The target is a NAC domain-containing protein from Fagaceae.

Target sequence: MSTQQQDSSSDQCRCRKLHMELPLGLKFRPNDQEIVLYYLLNKVQGNPILEDSMNVIVDCDVFGDPSAWMKIFQETHMDRLYFYTKLKKKNKHIERSTHSATWRSQKDQELYDDSKTIHYGSKRSFSFVAKNGFNGTGRWTMNEYRLDGEFANTANHDNYVICCISKKENI

Starting minibinder: DDAEEARAILREEFGDIRILHMNPPGFYAEFDGTRYTFFILRIEDADGDIYAVVIIVVRDEDGELTIQLNKPVRIN

Computed backbone of the complex, before any changes:
């Protein structure tokens, strides 16, 4: 008998591991500096982290088919999840739209350390907008985290970012 | 104490460098009993090149210490 999990598609997320790796009642709520300087920087530089076996942040194409990341929210019943995502450049534009949906920019913020001396990253906020009759709507927001400022020269050949997607209640 | 550990690893890894700036620990996070203390530094090597570097001092519940050092990022 075997309990092998396999993602065979080139664009599919390995997202089903996330809820299986966290103990009941444990929540993962890193702050902005930890997201950028621990998780993203180490991902980009190929450094292992202590949490690798826990899959607290998984690869998922957040800017592709929305059903991929929405399914994880449905399966885990969580209201906030973190993903490694590669930015898709088209000419000089970053593509965050598909036939089914787009992420609409709301706010852009520079990230500084506590002393406000080192600019280490950036945080962009987006709202989810469904297109062409796509089902599975709800109110979704996303924060996109990038290395920037004094860490902007970090080699990032795959254009990785971290996206934090939150499910918001409709009233 | 964690700042002393961070300075010690810099001396071991890079030898003859000058610390131009070392931010105080900006935060720590507790994650499953493990504490993370971040140090963000600007350093200068013997050739005058300036780098940004992050050192993370990781302490588990038992007090065991792991130090993570990113590859320094050249600023100029």
């Amino acid at each position: 008998m075997s309990t092998q999990q396999q993602d065979s598609s080139s664009d599919q997320c390995r997202c089903r591991k996330l809820h299986m790796e966290l103990p009941l009642g444990l929540k993962f709520r890193p702050n902005d500096q930890e997201i950028v300087l621990y998780y993203l920087l180490n991902k980009v530089q190929g450094n292992p982290i202590l949490e690798d076996s826990m899959n607290v942040i998984v690869d998922c194409d957040v800017f592709g088919d929305p059903s991929a990341w929405m399914k994880i929210f449905q399966e885990t019943h969580m209201d906030r999840l973190y993903f490694y995502t590669k930015l898709k450049k088209k000419n000089k534009h970053i593509e965050r739209s598909t036939h089914s949906a787009t992420w609409r920019s709301q706010k852009d913020q520079e990230l500084y350390d506590d002393s406000k001396t080192i600019h280490y990253g950036s945080k962009r906020s987006f709202s989810f907008v469904a297109k062409n009759g796509f089902n599975g709507t709800g109110r979704w927001t996303m924060n996109e985290y990038r290395l920037d400022g004094e860490f902007a020269n970090t080699a990032n050949h795959d254009n990785y970012v971290i996206c934090c997607i939150s499910k918001k209640e409709n009233i | 104490d964690d700042a002393e550990e961070a300075r010690a690893i810099l001396r071991e890894e890079f030898g003859d460098i000058r610390i131009l700036h070392m931010n105080p620990p900006g935060f720590y996070a507790e994650f499953d009993g493990t504490r993370y203390t971040f140090f963000i530094l600007r350093i200068e090597d013997a050739d005058g090149d300036i780098y940004a570097v992050v050192i993370i001092v990781v302490r588990d519940e038992d007090g065991e210490l792991t130090i993570q050092l990113n590859k320094p990022v050249r600023i100029n």

All structures and outcomes here are computed predictions, with no binding measurements behind them.

## Candidate 1: N70S

N70S shortens binder Asn70, a loop residue resting against target Leu41. Relative to the starting design, which is the first template, the substitution makes the predicted interaction weaker. No reliable bound arrangement emerges. Serine may be too short to reach the leucine, and Asn70 stays.

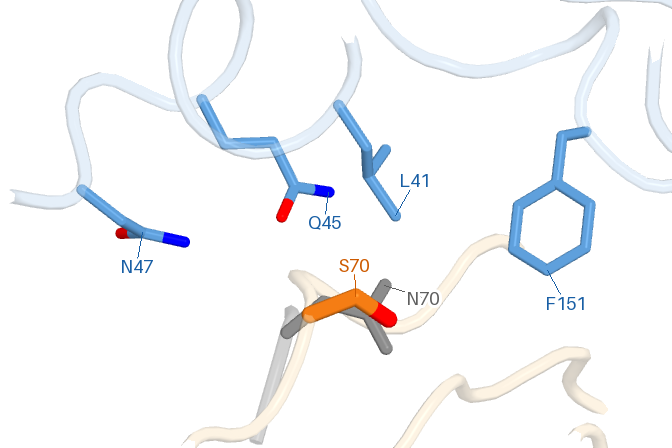
N70S laid onto the template's pose, with the old side chain gray, the new one orange and target Leu41, Gln45, Asn47 and Phe151 blue. Each close-up shows one of several predicted models, with close polar atoms joined by dashes; the text goes by what most predictions agree on, which may be fewer bonds.

## Candidate 2: Y28L and A29T

In a binder loop, Tyr28 has no consistent partner and Ala29 only grazes target Glu34. Introduced into the template, Y28L and A29T produce a gain in predicted binding. Leu28 now lies against Glu34, which binder Phe27 releases, while Thr29 makes no stable contact. The loop may fit better, though neither substitution can be credited alone. Both enter the template.

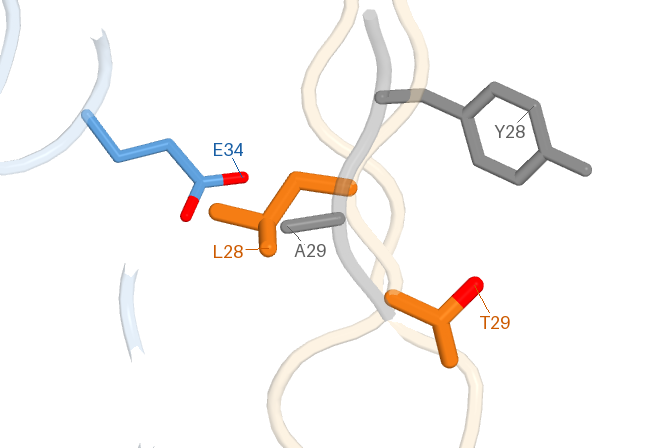
Y28L and A29T beside target Glu34.

## Candidate 3: A52D

Binder Ala52, on strand 3, sits against target Glu150 and Phe151. Per the model, A52D probably lowers affinity sharply. The binder no longer docks convincingly, plausibly because a larger, negative side chain meets a glutamate in a tight space. Ala52 is retained.

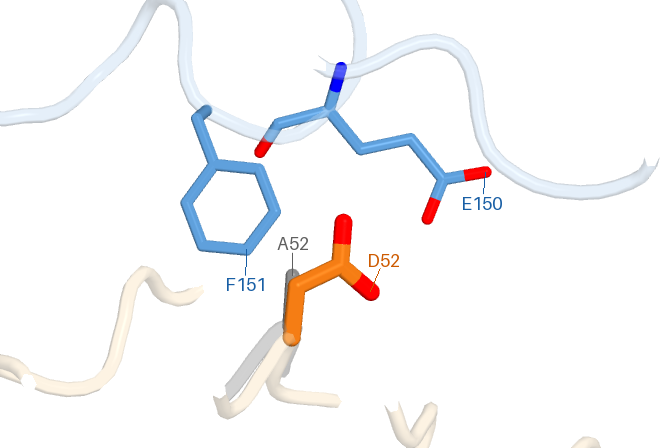
A52D laid onto the template's pose, near target Glu150 and Phe151.

## Candidate 4: Y36I and R42A

On binder strand 2, Tyr36 touches target Leu50 and hydrogen-bonds to Glu51, while binder Arg42 forms a salt bridge with target Glu150. Y36I with R42A versus the template: predicted binding is far worse. The complex is left poorly defined. Losing either polar interaction could be responsible, and both substitutions are dropped.

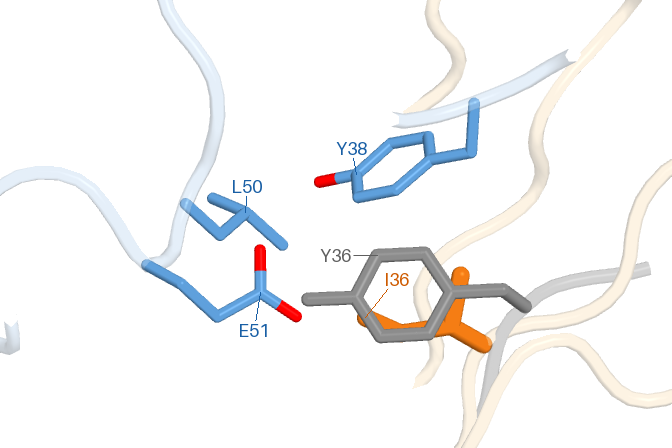
Y36I with target Tyr38, Leu50 and Glu51.

## Candidate 5: V73W

Binder loop residue Val73 nestles among target Phe151, Asn153 and Thr154. If V73W is applied, binding is expected to fall steeply. The model finds no dependable placement, suggesting that the indole is too bulky for this niche. Val73 stays.

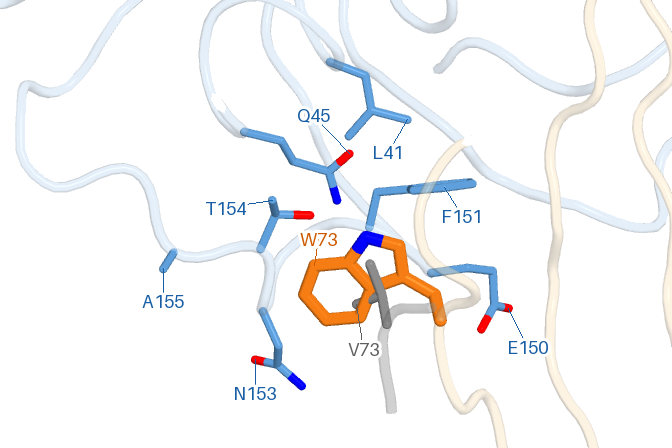
V73W among target residues including Phe151, Asn153 and Thr154.

## Candidate 6: V54I

Binder Val54, on strand 3, meets target Leu37, Leu41 and Phe151. In the V54I variant, the modelled interaction is weakened. Ile54 loses Leu41, and binder His21 loses its hydrogen bond to target Ser115. One extra carbon may be enough to shift a closely fitted surface, so the template keeps valine.

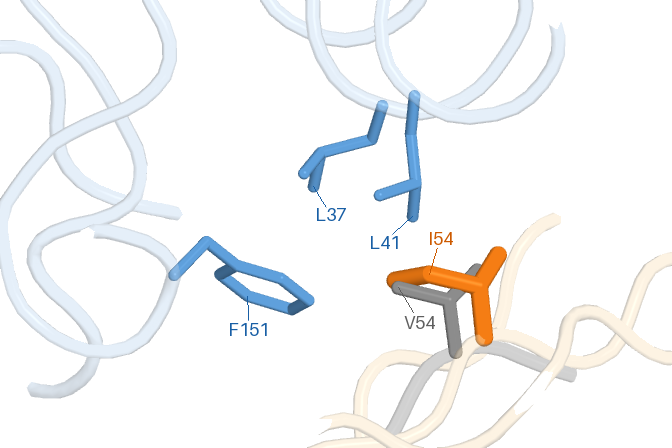
V54I facing target Leu37, Leu41 and Phe151.

## Candidate 7: R42H

R42H replaces binder Arg42, the salt-bridge partner of target Glu150. Relative to the template, it makes the predicted interaction much weaker. His42 offers Glu150 only a hydrogen bond, and binder His21 parts from target Ser115, Thr117 and Ile118. Arginine's reach and charge, also absent in R42A, appear important. Arg42 remains.

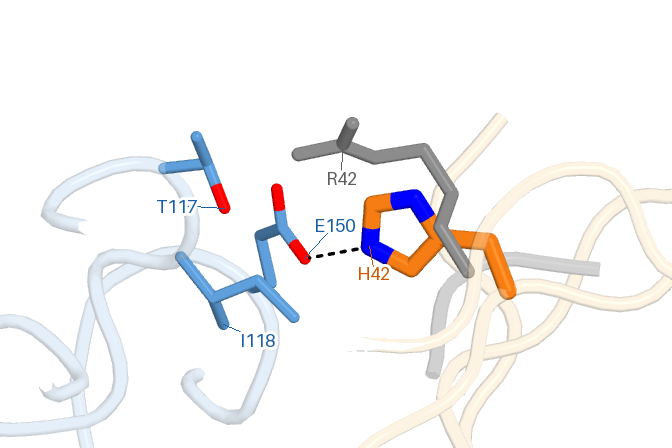
R42H with target Thr117, Ile118 and Glu150.

## Candidate 8: L41M and Q68F

Binder Leu41, on strand 2, brushes target Ile118, and binder Gln68, on strand 4, hydrogen-bonds to target Asn42. Introduced together, L41M and Q68F produce a loss in computed binding. Met41 stays marginal, Phe68 leans on target Leu50, and binder Asn70 loses a hydrogen bond to target Gln45. The new packing may not repay the lost polar contacts, though the two effects cannot be separated. Neither is kept.

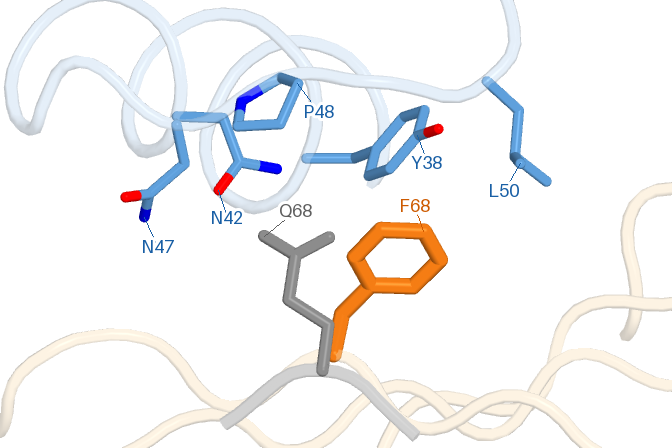
Q68F near target Tyr38, Asn42 and Leu50.

## Candidate 9: A52P and I75M

Binder Ala52 contacts target Glu150 and Phe151, and binder loop residue Ile75 also touches Glu150. Per the model, A52P with I75M probably lowers affinity. Both new residues keep those partners, but binder Ile40 and Val73 lose Phe151. Proline might distort strand 3, although methionine could contribute too. The template is unchanged.

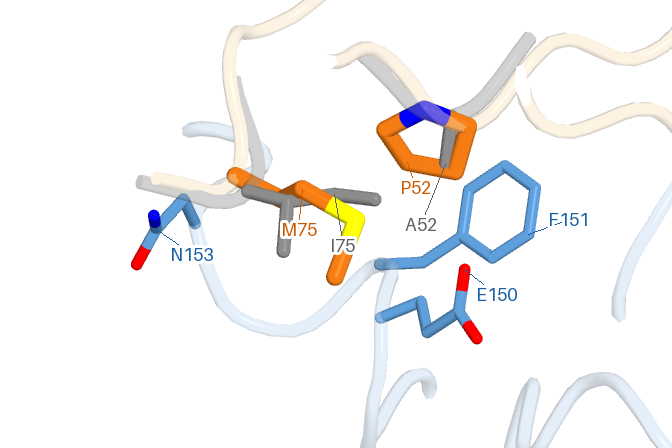
A52P and I75M beside target Glu150, Phe151 and Asn153.

## Candidate 10: F38L and V58I

Binder Phe38, on strand 2, covers target helix residues Leu37 and Tyr38, and binder Val58, on strand 3, touches target Leu50. F38L with V58I versus the template: predicted binding is better. Leu38 contacts target Gln33 and Leu37, while Ile58 has no lasting partner. Leucine may suit the helix surface, but the contacts do not clearly explain the gain. Both are carried forward.

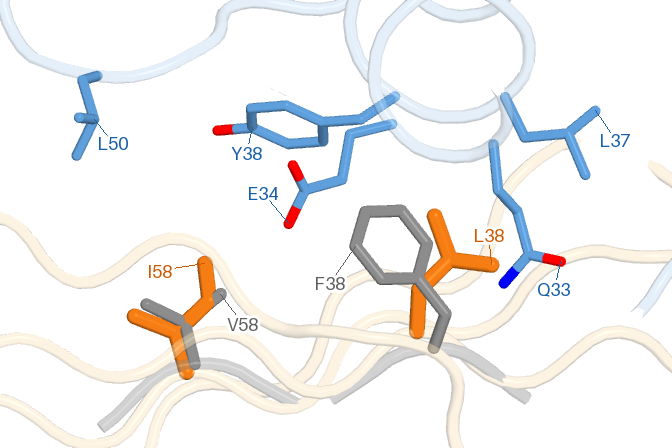
F38L and V58I with target Gln33, Leu37, Tyr38 and Leu50.

## Candidate 11: I40H

Binder Ile40, on strand 2, is surrounded by target Gln33, Leu37, Ile118 and Phe151. If I40H is applied, binding is expected to drop greatly. His40 keeps Leu37 and Ile118 but loses the others, and binder His21 releases target Ser115 and Thr117. A polar ring seems ill suited to this largely hydrophobic patch. Ile40 stays.

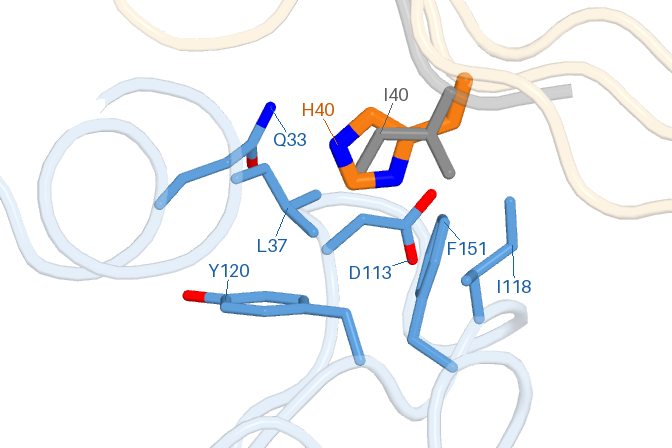
I40H among target Gln33, Leu37, Ile118 and Phe151.

## Candidate 12: D32N and I40E

Binder loop residue Asp32 skims target Pro23, while binder Ile40 fills the patch just described. In the variant with D32N and I40E, the modelled interaction is severely weakened. No trustworthy complex results. Given I40H, burying a charge at position 40 is the likelier cause, though D32N is not tested alone. Both are discarded.

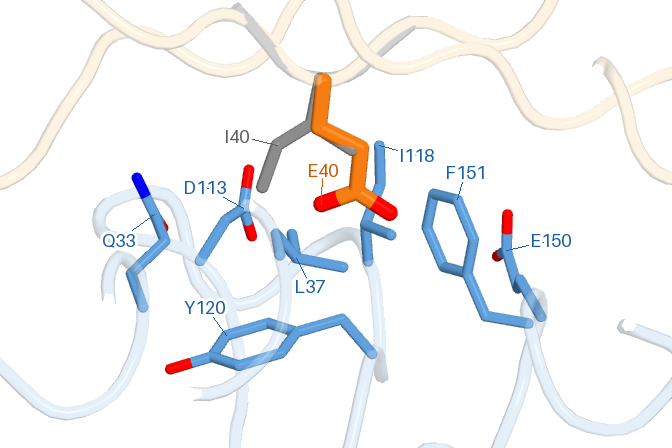
I40E laid onto the template's pose, near target Leu37, Ile118 and Phe151.

## Candidate 13: N23S

Binder Asn23 lies in a loop against target Asp113. Relative to the template, N23S makes the predicted interaction much stronger. Ser23 keeps that contact, and neighbouring Pro24 now reaches target Asp114 and Ser115. Binder Phe31 also gains target Glu51. The smaller side chain probably lets the two loops settle closer together, and N23S joins the template.

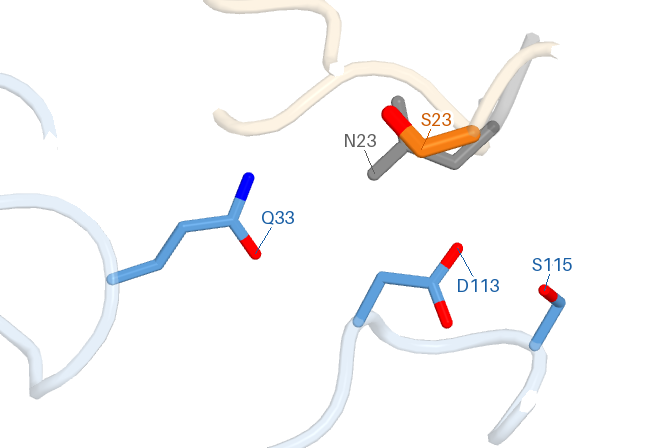
N23S with target Gln33, Asp113 and Ser115.

## Candidate 14: F27H and F31G

The backbone of binder Phe27 hydrogen-bonds to target Asn31. Binder Phe31, also in a loop, contacts target Leu26, Phe28, Glu51, Met54 and Val56. Introduced into the template, F27H and F31G produce a loss in predicted binding. His27 merely grazes target Asn31 and Glu34, and Gly31 holds no persistent contact. Removing the well-packed Phe31 ring is a plausible cause, though F27H may share the cost. Neither is adopted.

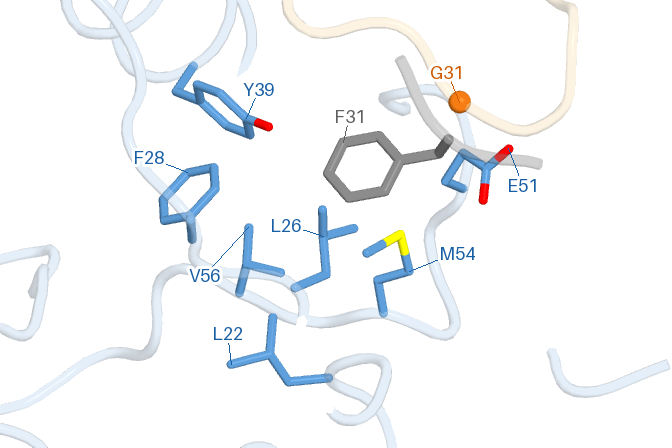
F31G facing target Leu26, Phe28, Met54 and Val56.

## Candidate 15: Q68R and K71N

Binder Gln68 hydrogen-bonds to target Asn42, and binder loop residue Lys71 bonds through its backbone to target Gln45. Per the model, Q68R with K71N probably leaves affinity about the same. Both bonds survive, and Arg68 adds one to the backbone of target Pro48, while binder Tyr36 loses its bond to target Glu51. Gain and loss may cancel, and the template stands.

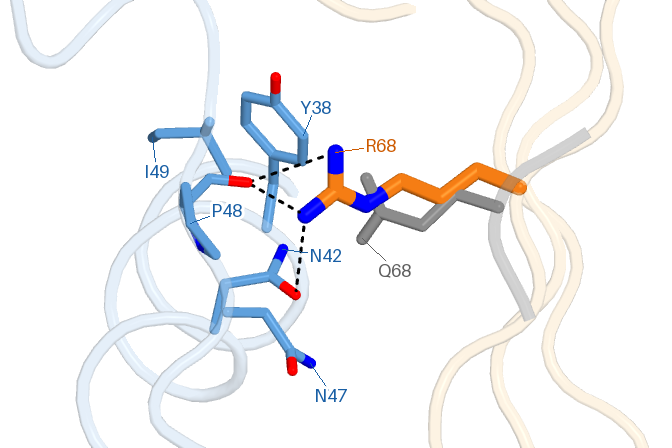
Q68R near target Asn42, Asn47 and Pro48.

## Candidate 16: N70Y

In the current template, binder Asn70 touches target Leu41 and hydrogen-bonds to Asn42 and Gln45. N70Y versus the template: predicted binding is worse. Tyr70 engages only Asn42, which loses its bond to binder Gln68. Together with N70S, this suggests that the site prefers the size and bonding pattern of asparagine, which is retained.

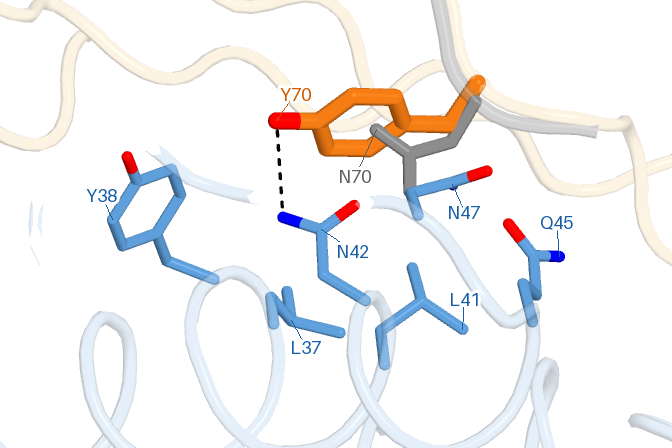
N70Y with target Leu41, Asn42 and Gln45.

## Candidate 17: G26V and Q68R

Binder loop residue Gly26 lightly touches target Gln33, and binder Gln68 bonds to target Asn42. If G26V and Q68R are applied, binding is expected to stay roughly flat. Val26 rests on Gln33, while Arg68 gives up Asn42 and only brushes target Pro48 and Leu50. Added packing may offset the lost bond. Neither substitution is carried forward.

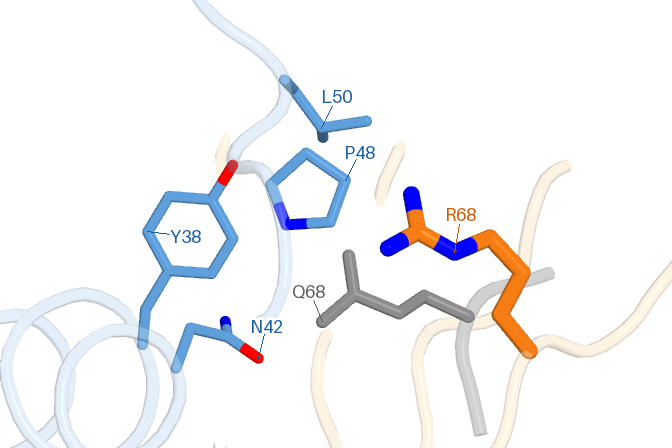
Q68R beside target Tyr38, Asn42, Pro48 and Leu50.

## What the target wants

The best design is candidate 13, which carries N23S, Y28L, A29T, F38L and V58I. It is predicted to bind far better than the start, with a confidently modelled interface.

Final sequence: DDAEEARAILREEFGDIRILHMSPPGFLTEFDGTRYTLFILRIEDADGDIYAVVIIVIRDEDGELTIQLNKPVRIN

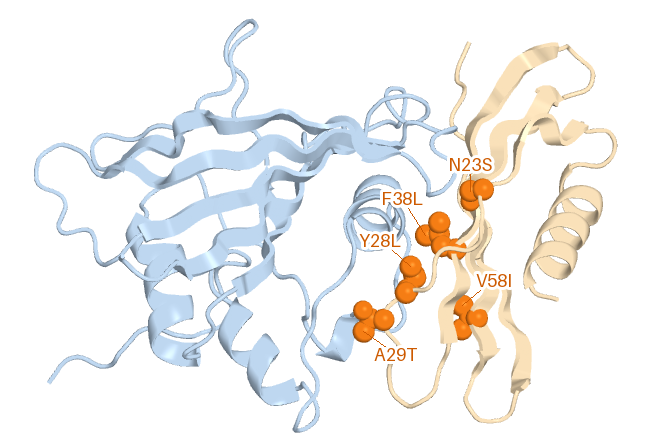
The whole final complex, with the target pale blue, the binder pale orange and side chains that differ from the start as orange spheres.

The predictions favor a binder sheet with compact, nonpolar side chains. Binder Leu38, Ile40, Ala52 and Val54, joined by loop residue Val73, cover the surface formed by target Leu37, Leu41, Ile118 and Phe151. Binder Phe31 supplies an aromatic ring to another patch, around target Phe28 and Met54.

Around this core, they favor a long, positive side chain at binder position 42 for target Glu150, a short amide at 70 for target Asn42 and Gln45, and a small serine at 23 beside target Asp113. Binder Tyr36 bonds to target Glu51, and binder Leu28 and Thr29 both meet target Glu34 in the final complex. The gains from Y28L with A29T, and from F38L with V58I, are supported only as pairs. Binder position 68 appears to tolerate arginine.

The changes to avoid, according to the predictions, are polar or charged residues at binder position 40, an acid or possibly proline at 52, extra bulk at 54 or 73, and replacement of Arg42, Asn70 or, less certainly, Phe31.